# Refining an antibody Fv against an archaeal YbaK/prolyl-tRNA synthetase associated region

The starting design was an antibody Fv, made of heavy-chain (HC) and light-chain (LC) variable domains, set against a YbaK/prolyl-tRNA synthetase associated region from Archaea. All structures and binding effects described here were computed, and none was measured.

Target sequence: MKGVEWLRRYIKEECIDAEIIEVGKASTVNEAAKELSCSKREIIKSVVLVAEGEAVVAIVDGSSSVDLKRVEKLIGKNVRIARREEVLQLTGFPAGGVPPVGHDCRVFIDERVLKNERVYGGGGDERHLLSISPSEIVRVGAAVVRIRK

Starting design: VH: EVQLQESGPSLVKPSQTLSLTCSVTGDSVTSGFWSWIRKFPGNKLEYMGYIYSNGSTYYHPSLKSRISITRDTSKNQYYLQLNSVTTEDTATYYCARFPYDYWGQGTSVTVSS VL: DIVLTQSPATLSVTPGDSVSLSCRASQSVKNQLHWYQQKSHESPRLLIKYAFIRNSGIPSRFSGSGSGTDFTLSINSVETEDFGMYFCQQTYGRAWTFGGGTKLEIK

Modelled complex:
């Protein structure tokens, strides 16, 4: 299982401009935004999808949701949202803690996320967030596309 | 719709600084990756560098000592400076936004005495 | 730096032929490989991004495949408008580079 300490090592090894933040209550976009005193547009969600057996991570900001039809059109496969019990097996991270980096999944990031200088996403478990520049998410492999509704 | 347009001198003398401007409409230079690319005689492309939303820059290692990419957010423009040019810098220069689906028309620059 | 080697350097074909253009990377670039077309006196045009995703407005006769180090751009039934230069580009890590190009010309 990849957890917070694994993510911390990965960030150091890949020289990623990111910081792991311990939080008390941030299980929802609203809670994370309040805890960090930031807008929902600065919160990102790493939505885990299954595309005919392939794990795909779709990253959108906290003010939007993933448009599954757009993702299906991009990859030419049927797509569904992964069930909570599938998340660990597909990504190596627990549900509620999936970071935007550090998994071997194919990653899509919505264009609008790049309007932010810094964003906050899953930090390896439910008690941590990752502060990261969107440019680092792109640098380590995310495809920049329109995937939000 | 995003549009980019290069501007600057078409002739620069060796040892001088090449300065180019990219004027952007339809999107903000504070949003995304804003790049400079050049095409040499003989159809070879070289990626020169970018400036990102937070002002951070990347420069190709071969140019790192000579290149600077900056921006003016109030004018919605970004700039290329290439110091100490030689005839080897003769090329068509493009500005482009990543993912590279928006390119300027290109501007031809000759370095000659 | 990651070197991209495109082959062949020149490909001469008759309209209606189907062709494949190769791009090989000196080390893995995962799926961070993009294909461009450039016709004379025009700016480059993005065809395929991230190995296989066709850019908006690009005809379905263009397709991309591959991952890691070996990538292919396929053109099914070449049309007269398709002649020109084709470049691959990788954006993996910090050293973004272009291949040397393949010229697609009429036989």
């Amino acid at each position: 299982m990849k957890g917070v300490e694994w993510l911390r090592r990965y960030i150091k090894e890949e020289c990623i401009d990111a910081e792991i933040i311990e939080v008390g209550k941030a299980s929802t976009v609203n809670e994370a935004a309040k805890e960090l005193s930031c807008s929902k547009r600065e919160i990102i969600k790493s939505v885990v999808l299954v595309a005919e057996g392939e794990a795909v991570v779709a990253i959108v900001d906290g003010s939007s949701s993933v448009d599954l039809k757009r993702v299906e059109k991009l990859i030419g496969k049927n797509v569904r949202i992964a069930r909570r019990e599938e998340v660990l097996q597909l990504t190596g991270f627990p549900a509620g803690g999936v970071p935007p980096v550090g998994h071997d999944c194919r990653v899509f990031i919505d264009e609008r996320v790049l309007k932010n200088e810094r964003v906050y996403g899953g930090g390896g478990d439910e008690r941590h967030l990752l502060s990261i520049s969107p440019s680092e998410i792109v640098r380590v492999g995310a495809a920049v596309v329109r995937i939000r509704k | 719709e995003v549009q980019l347009q290069e501007s600057g001198p078409s002739l620069v003398k060796p040892s001088q600084t090449l300065s180019l401007t990219c004027s952007v409409t339809g999107d903000s230079v504070t949003s995304g990756f804003w790049s400079w690319i050049r095409k040499f005689p003989g159809n070879k492309l070289e990626y020169m560098g970018y400036i990102y939303s937070n002002g951070s820059t990347y420069y190709h290692p071969s140019l790192k000592s000579r290149i600077s990419i900056t921006r003016d957010t109030s004018k919605n423009q970004y700039y290329l400076q290439l110091n100490s040019v030689t005839t080897e810098d003769t090329a068509t220069y493009y500005c482009a936004r990543f993912p590279y689906d928006y390119w300027g028309q290109g501007t031809s620059v000759t370095v000659s005495s | 730096d990651i070197v991209l080697t495109q082959s062949p350097a020149t490909l001469s074909v008759t309209p209606g032929d189907s062709v494949s253009l190769s791009c090989r990377a000196s080390q893995s670039v995962k799926n961070q490989l993009h294909w461009y077309q450039q016709k004379s006196h025009e700016s480059p045009r993005l065809l395929i991004k991230y190995a296989f995703i066709r850019n908006s407005g690009i005809p379905s006769r263009f397709s991309g495949s591959g991952s890691g180090t070996d990538f292919t751009l396929s053109i099914n039934s070449v049309e007269t408008e398709d002649f020109g230069m084709y470049f691959c580009q990788q954006t993996y890590g910090r050293a973004w580079t272009f291949g040397g190009g393949t010229k697609l010309e009429i036989k």

Residues are numbered sequentially along each chain. Antibody residues carry the prefix HC or LC, and those without a prefix belong to the target.

In the starting model, HC S31 lay against K115, HC N54 against E117, and HC F33 against S135 and V138. HC Y52 rested on P134 and S135 and hydrogen-bonded to the backbone of N116, while HC S53 bonded to that of L114. HC F98 touched V138 and joined HC P99 on V144. Nearby, LC Y50 covered A143 and hydrogen-bonded to the V144 backbone. LC Q32 met G141, LC F52 lay on I75 and R106, and LC R94 formed a salt bridge with E136 while leaning on R139.

1. The first round combined HC Y52S, LC Y50K and LC F52Y. The two tyrosines had bonded to the target backbone at N116 and V144, and the phenylalanine had touched I75 and R106. The variant ranked far worse than the starting design, which remained the current lead. No reliable pose emerged. Losing the tyrosines' rings and hydrogen bonds was a plausible cause, but the three mutations could not be judged separately.

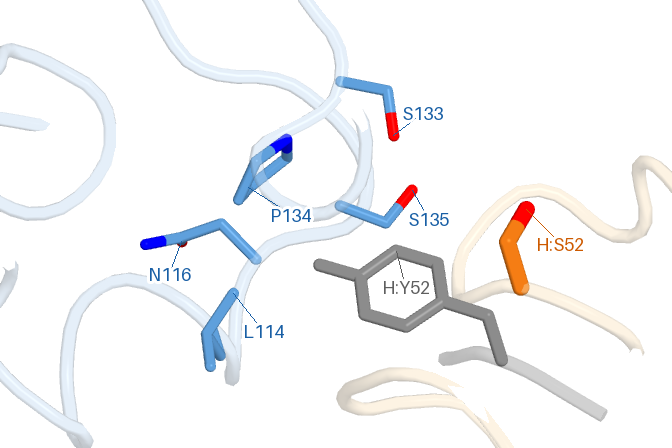
HC Y52S, with the old side chain in gray, the new one in orange, and target residues including N116, P134 and S135 in blue. Each close-up shows one of several predicted models, with close polar atoms joined by dashes; the text follows the consensus of the predictions, so the two can differ.

2. Next came HC N54D and LC N31V. The HC asparagine had rested against E117, while the LC asparagine only grazed R106. This pair ranked worse and was dropped. HC D54 still touched E117, and LC V31 had no lasting contact. A carboxylate beside a glutamate may have caused repulsion that outweighed new contacts elsewhere with L74 and the R139 backbone, although the valine could also have contributed.

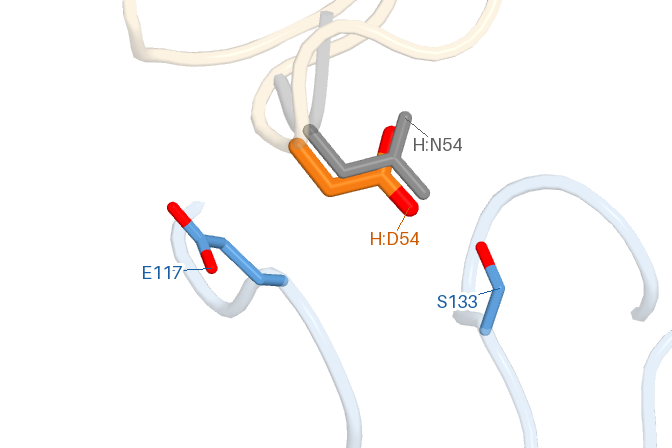
HC N54D beside target residues E117 and S133.

3. LC Y50N, made alone, replaced the CDR-L2 tyrosine that covered A143 and bonded to the V144 backbone. The ranking hardly moved, and the current lead kept its tyrosine. The asparagine still touched A143, and neighbouring LC K49 now hydrogen-bonded to the V144 backbone. That substitute bond probably compensated for the one lost.

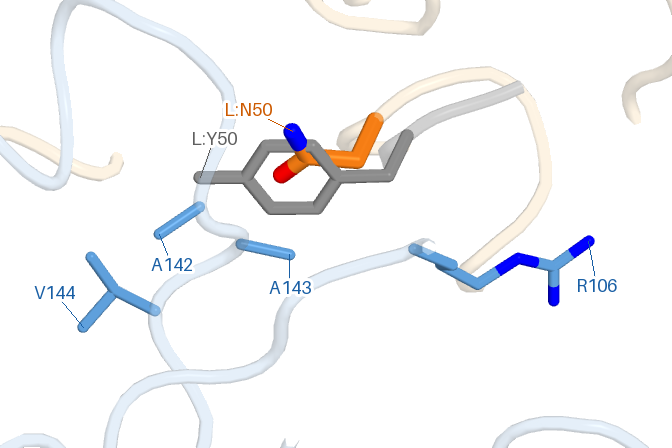
LC Y50N with target residues R106, A142, A143 and V144.

4. HC N54S, LC N31K and LC F52S were introduced together. Previously, HC N54 had lain against E117, LC N31 had brushed R106, and LC F52 had covered I75 and R106. The result ranked better and became the current lead. HC S54 only skimmed E117, and LC S52 made no steady contact. LC K31 lay along R106 despite their like charges, LC I53 reached L74, and HC F98 lost its packing on V138. The smaller serines may have let the loops settle more comfortably, but no single mutation could be credited.

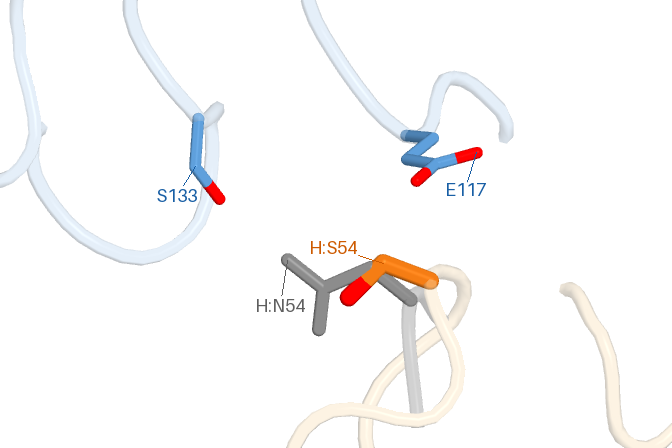
HC N54S near target residues E117 and S133.

5. This round paired HC S54G, at the serine skimming E117, with LC Q32K, at the CDR-L1 glutamine resting on G141. It ranked far worse, and neither mutation was kept. The complex could not be modelled with confidence. Glycine may have loosened CDR-H2, or lysine may have brought an unwelcome positive charge near R139.

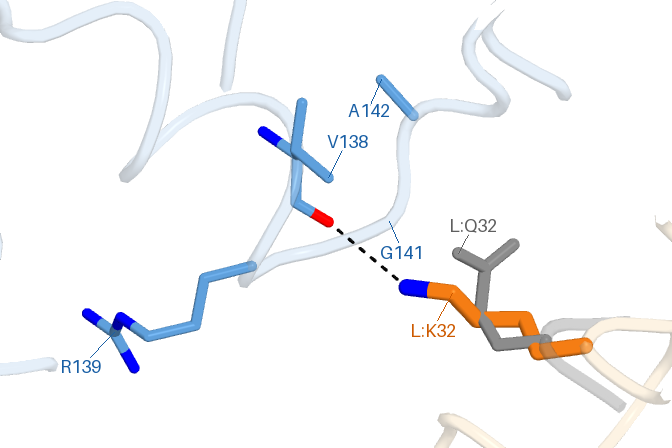
LC Q32K with target residues V138, R139, G141 and A142.

6. HC Y58N in CDR-H2 and LC N55E in CDR-L2 changed residues that had no persistent contact with the target. The design ranked better, so both mutations joined the current lead. Neither new side chain engaged the target, but HC G32 gained a backbone-to-backbone hydrogen bond with L114. The benefit may have come indirectly through loop positioning, since contacts at the mutated sites did not explain it.

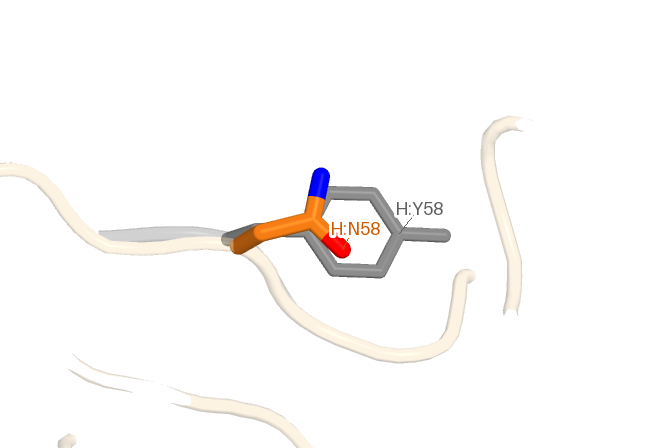
HC Y58N, with no target residue close enough to be drawn.

7. LC Y92L exchanged a CDR-L3 tyrosine lying on V140 for a smaller, aliphatic residue. Ranking better, this variant took over as the current lead. The leucine made only glancing contact with R139, V140 and G141, and HC F98 lost its packing on V144. These lighter contacts did not account for the gain, though removing the bulky ring may have eased the fit of the loop.

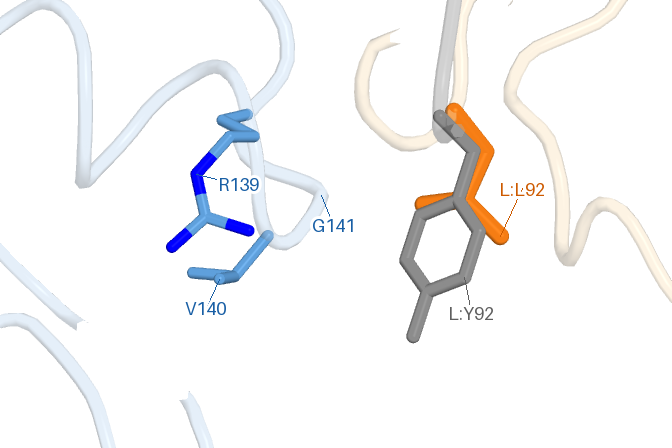
LC Y92L beside target residues R139, V140 and G141.

8. HC G32R put a long, charged side chain on the CDR-H1 residue whose backbone bonded to L114. It ranked about level with the current lead, and glycine was retained. The arginine lay against E111 and formed a salt bridge with it, but the bond to L114 was no longer seen. One favourable interaction had apparently been traded for another.

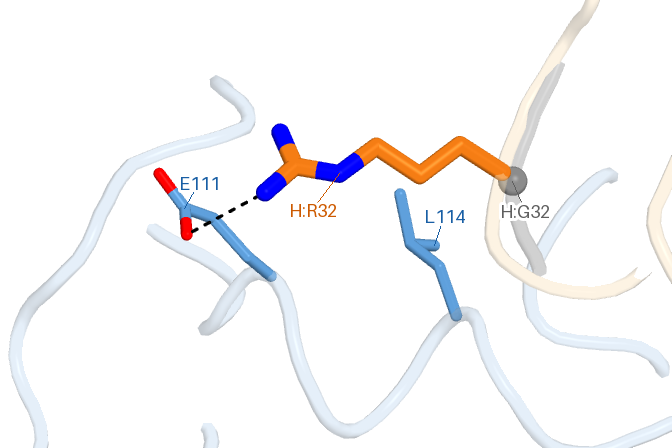
HC G32R with target residues E111 and L114.

9. HC Y52I was combined with LC R94M. In the current lead, the tyrosine bonded to the backbones of L114 and N116 and rested on L114, P134 and S135, while the arginine paired with E136 and leaned on R139. The variant ranked far worse and was discarded. HC I52 barely reached S135, LC M94 kept the R139 contact without the salt bridge, and LC Y50 lost its packing on V144. Isoleucine lacks tyrosine's reach and hydroxyl group, making it a likely cause, although the methionine might have shared the blame.

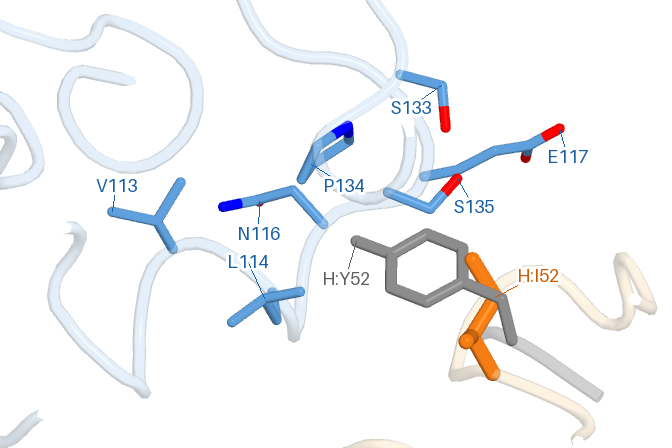
HC Y52I among target residues including L114, N116, P134 and S135.

10. LC R94Y changed only the arginine, which sat between attraction to E136 and the like charge of R139. The ranking was essentially unchanged, and the arginine stayed. The tyrosine lay against R139 and hydrogen-bonded to it. That bond and the relief of repulsion may have offset the lost salt bridge. This tolerance also pointed toward HC Y52I as the larger problem in round 9, without proving it.

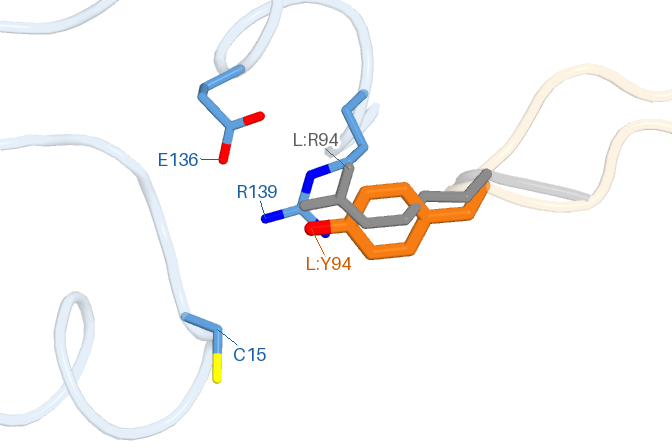
LC R94Y with target residues C15, E136 and R139.

11. HC Y50N and LC Y50K removed a tyrosine from each chain. The former had merely brushed S135, whereas the latter had covered A143 and V144 and bonded to the V144 backbone. Against the current lead the pair ranked far worse, and it was set aside. There was no dependable pose to inspect. LC Y50K had also featured in round 1, suggesting that lysine suited this nonpolar patch poorly, but it was never tested alone.

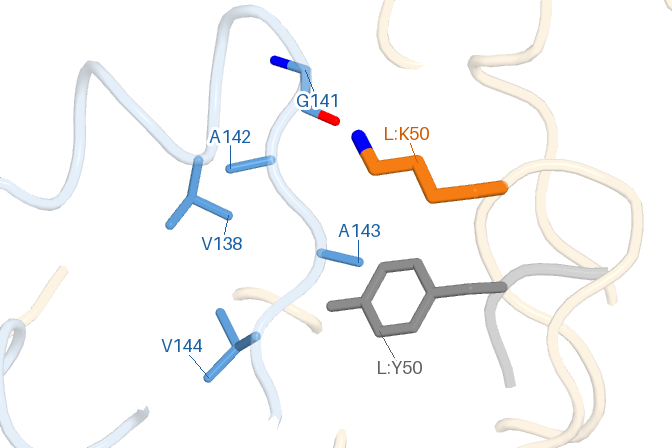
LC Y50K near target residues including V138, A143 and V144.

12. HC F98R and LC Y50Q replaced the CDR-H3 phenylalanine, by now only grazing V138 and V144, and the tyrosine on A143 and V144. This design ranked far worse, leaving the current lead in place. Its placement on the target was uncertain. Because the chemically similar asparagine had been tolerated at LC position 50, a charged arginine beside the target's valines was the stronger suspect, though glutamine could not be cleared.

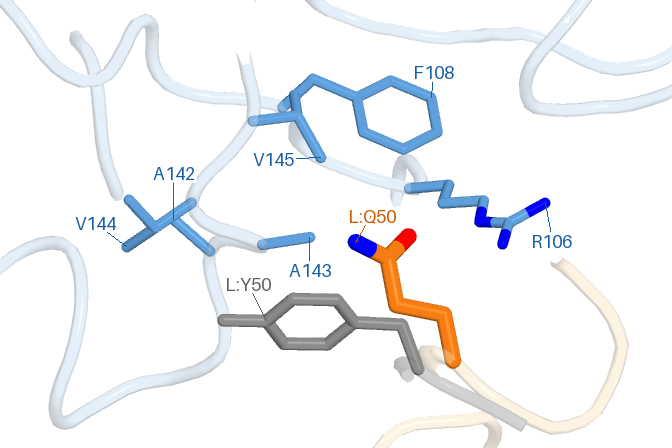
LC Y50Q laid onto the earlier design's pose, with target residues including F108, A143 and V144.

13. LC G93I added a branched side chain to the CDR-L3 glycine whose backbone hydrogen-bonded to that of R139. This single mutation ranked far worse and was rejected. The isoleucine had no stable target contact, and HC P99 no longer rested on V144. Glycine permits close approach and backbone angles that isoleucine disfavours, so the substitution probably distorted the loop or pushed it away.

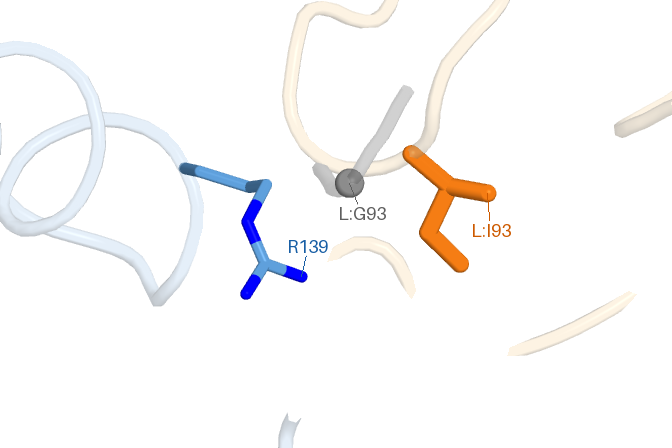
LC G93I beside target residue R139.

14. HC G32P, LC K31S and LC L92P altered three loops at once. The glycine had bonded to the L114 backbone, the lysine had lain along R106, and the leucine had skimmed R139, V140 and G141. The combination ranked far worse and was not adopted. HC P32 touched L114 without the hydrogen bond, LC S31 had no steady partner, and LC P92 just grazed R139. LC Q32 gained a bond to the G141 backbone, but LC K30 lost one to the V140 backbone and HC P99 came off V144. Proline restricts the backbone and lacks an amide hydrogen, so either proline may have upset its loop, although losing the lysine could also have mattered.

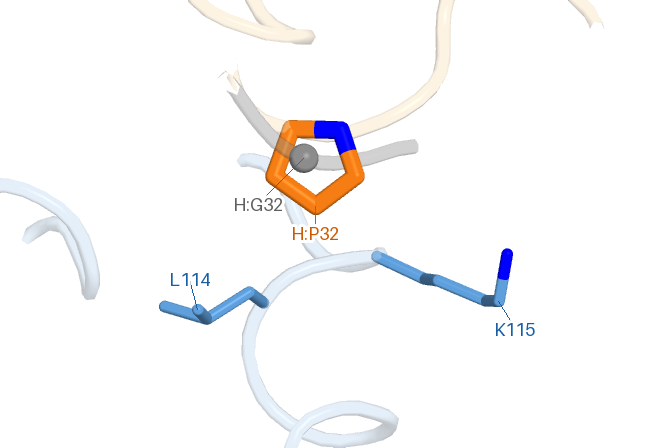
HC G32P with target residues L114 and K115.

The best design overall was the one from round 7, carrying HC N54S, HC Y58N, LC N31K, LC F52S, LC N55E and LC Y92L. It ranked far better than the start, and its interface was predicted with confidence.

Final design: VH: EVQLQESGPSLVKPSQTLSLTCSVTGDSVTSGFWSWIRKFPGNKLEYMGYIYSSGSTNYHPSLKSRISITRDTSKNQYYLQLNSVTTEDTATYYCARFPYDYWGQGTSVTVSS VL: DIVLTQSPATLSVTPGDSVSLSCRASQSVKKQLHWYQQKSHESPRLLIKYASIRESGIPSRFSGSGSGTDFTLSINSVETEDFGMYFCQQTLGRAWTFGGGTKLEIK

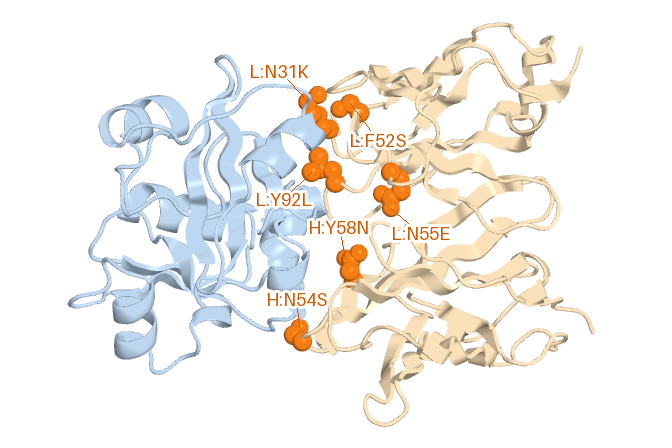
The whole final complex, with the target in pale blue, the antibody in pale orange, and side chains that differ from the start as orange spheres.

Taken together, the predictions favoured a binder that hydrogen-bonded to exposed target backbone at L114, N116, R139, V140 and V144 and covered the nonpolar surface nearby. On the HC side, this meant a tyrosine at HC position 52, supported by the ring of HC F33, hydrogen bonds from HC S53 and HC G32, and HC P99 against V144. On the LC side, it meant glycine at LC position 93, leucine in preference to tyrosine at LC position 92, and tyrosine or asparagine at LC position 50, with the V144 backbone bond maintained. Small serines at HC position 54 and LC position 52 were favoured as part of a group with LC K31, and HC N58 and LC E55 as a pair. LC position 94 accepted arginine or tyrosine, and HC position 32 glycine or arginine.

The clearest thing to avoid was a bulky replacement for LC G93. With less certainty, because the mutations came in combinations, the predictions also disfavoured removing the ring of HC Y52, placing an acid beside E117, adding positive charge at LC positions 32 and 50 or HC position 98, and putting proline at HC position 32 or LC position 92.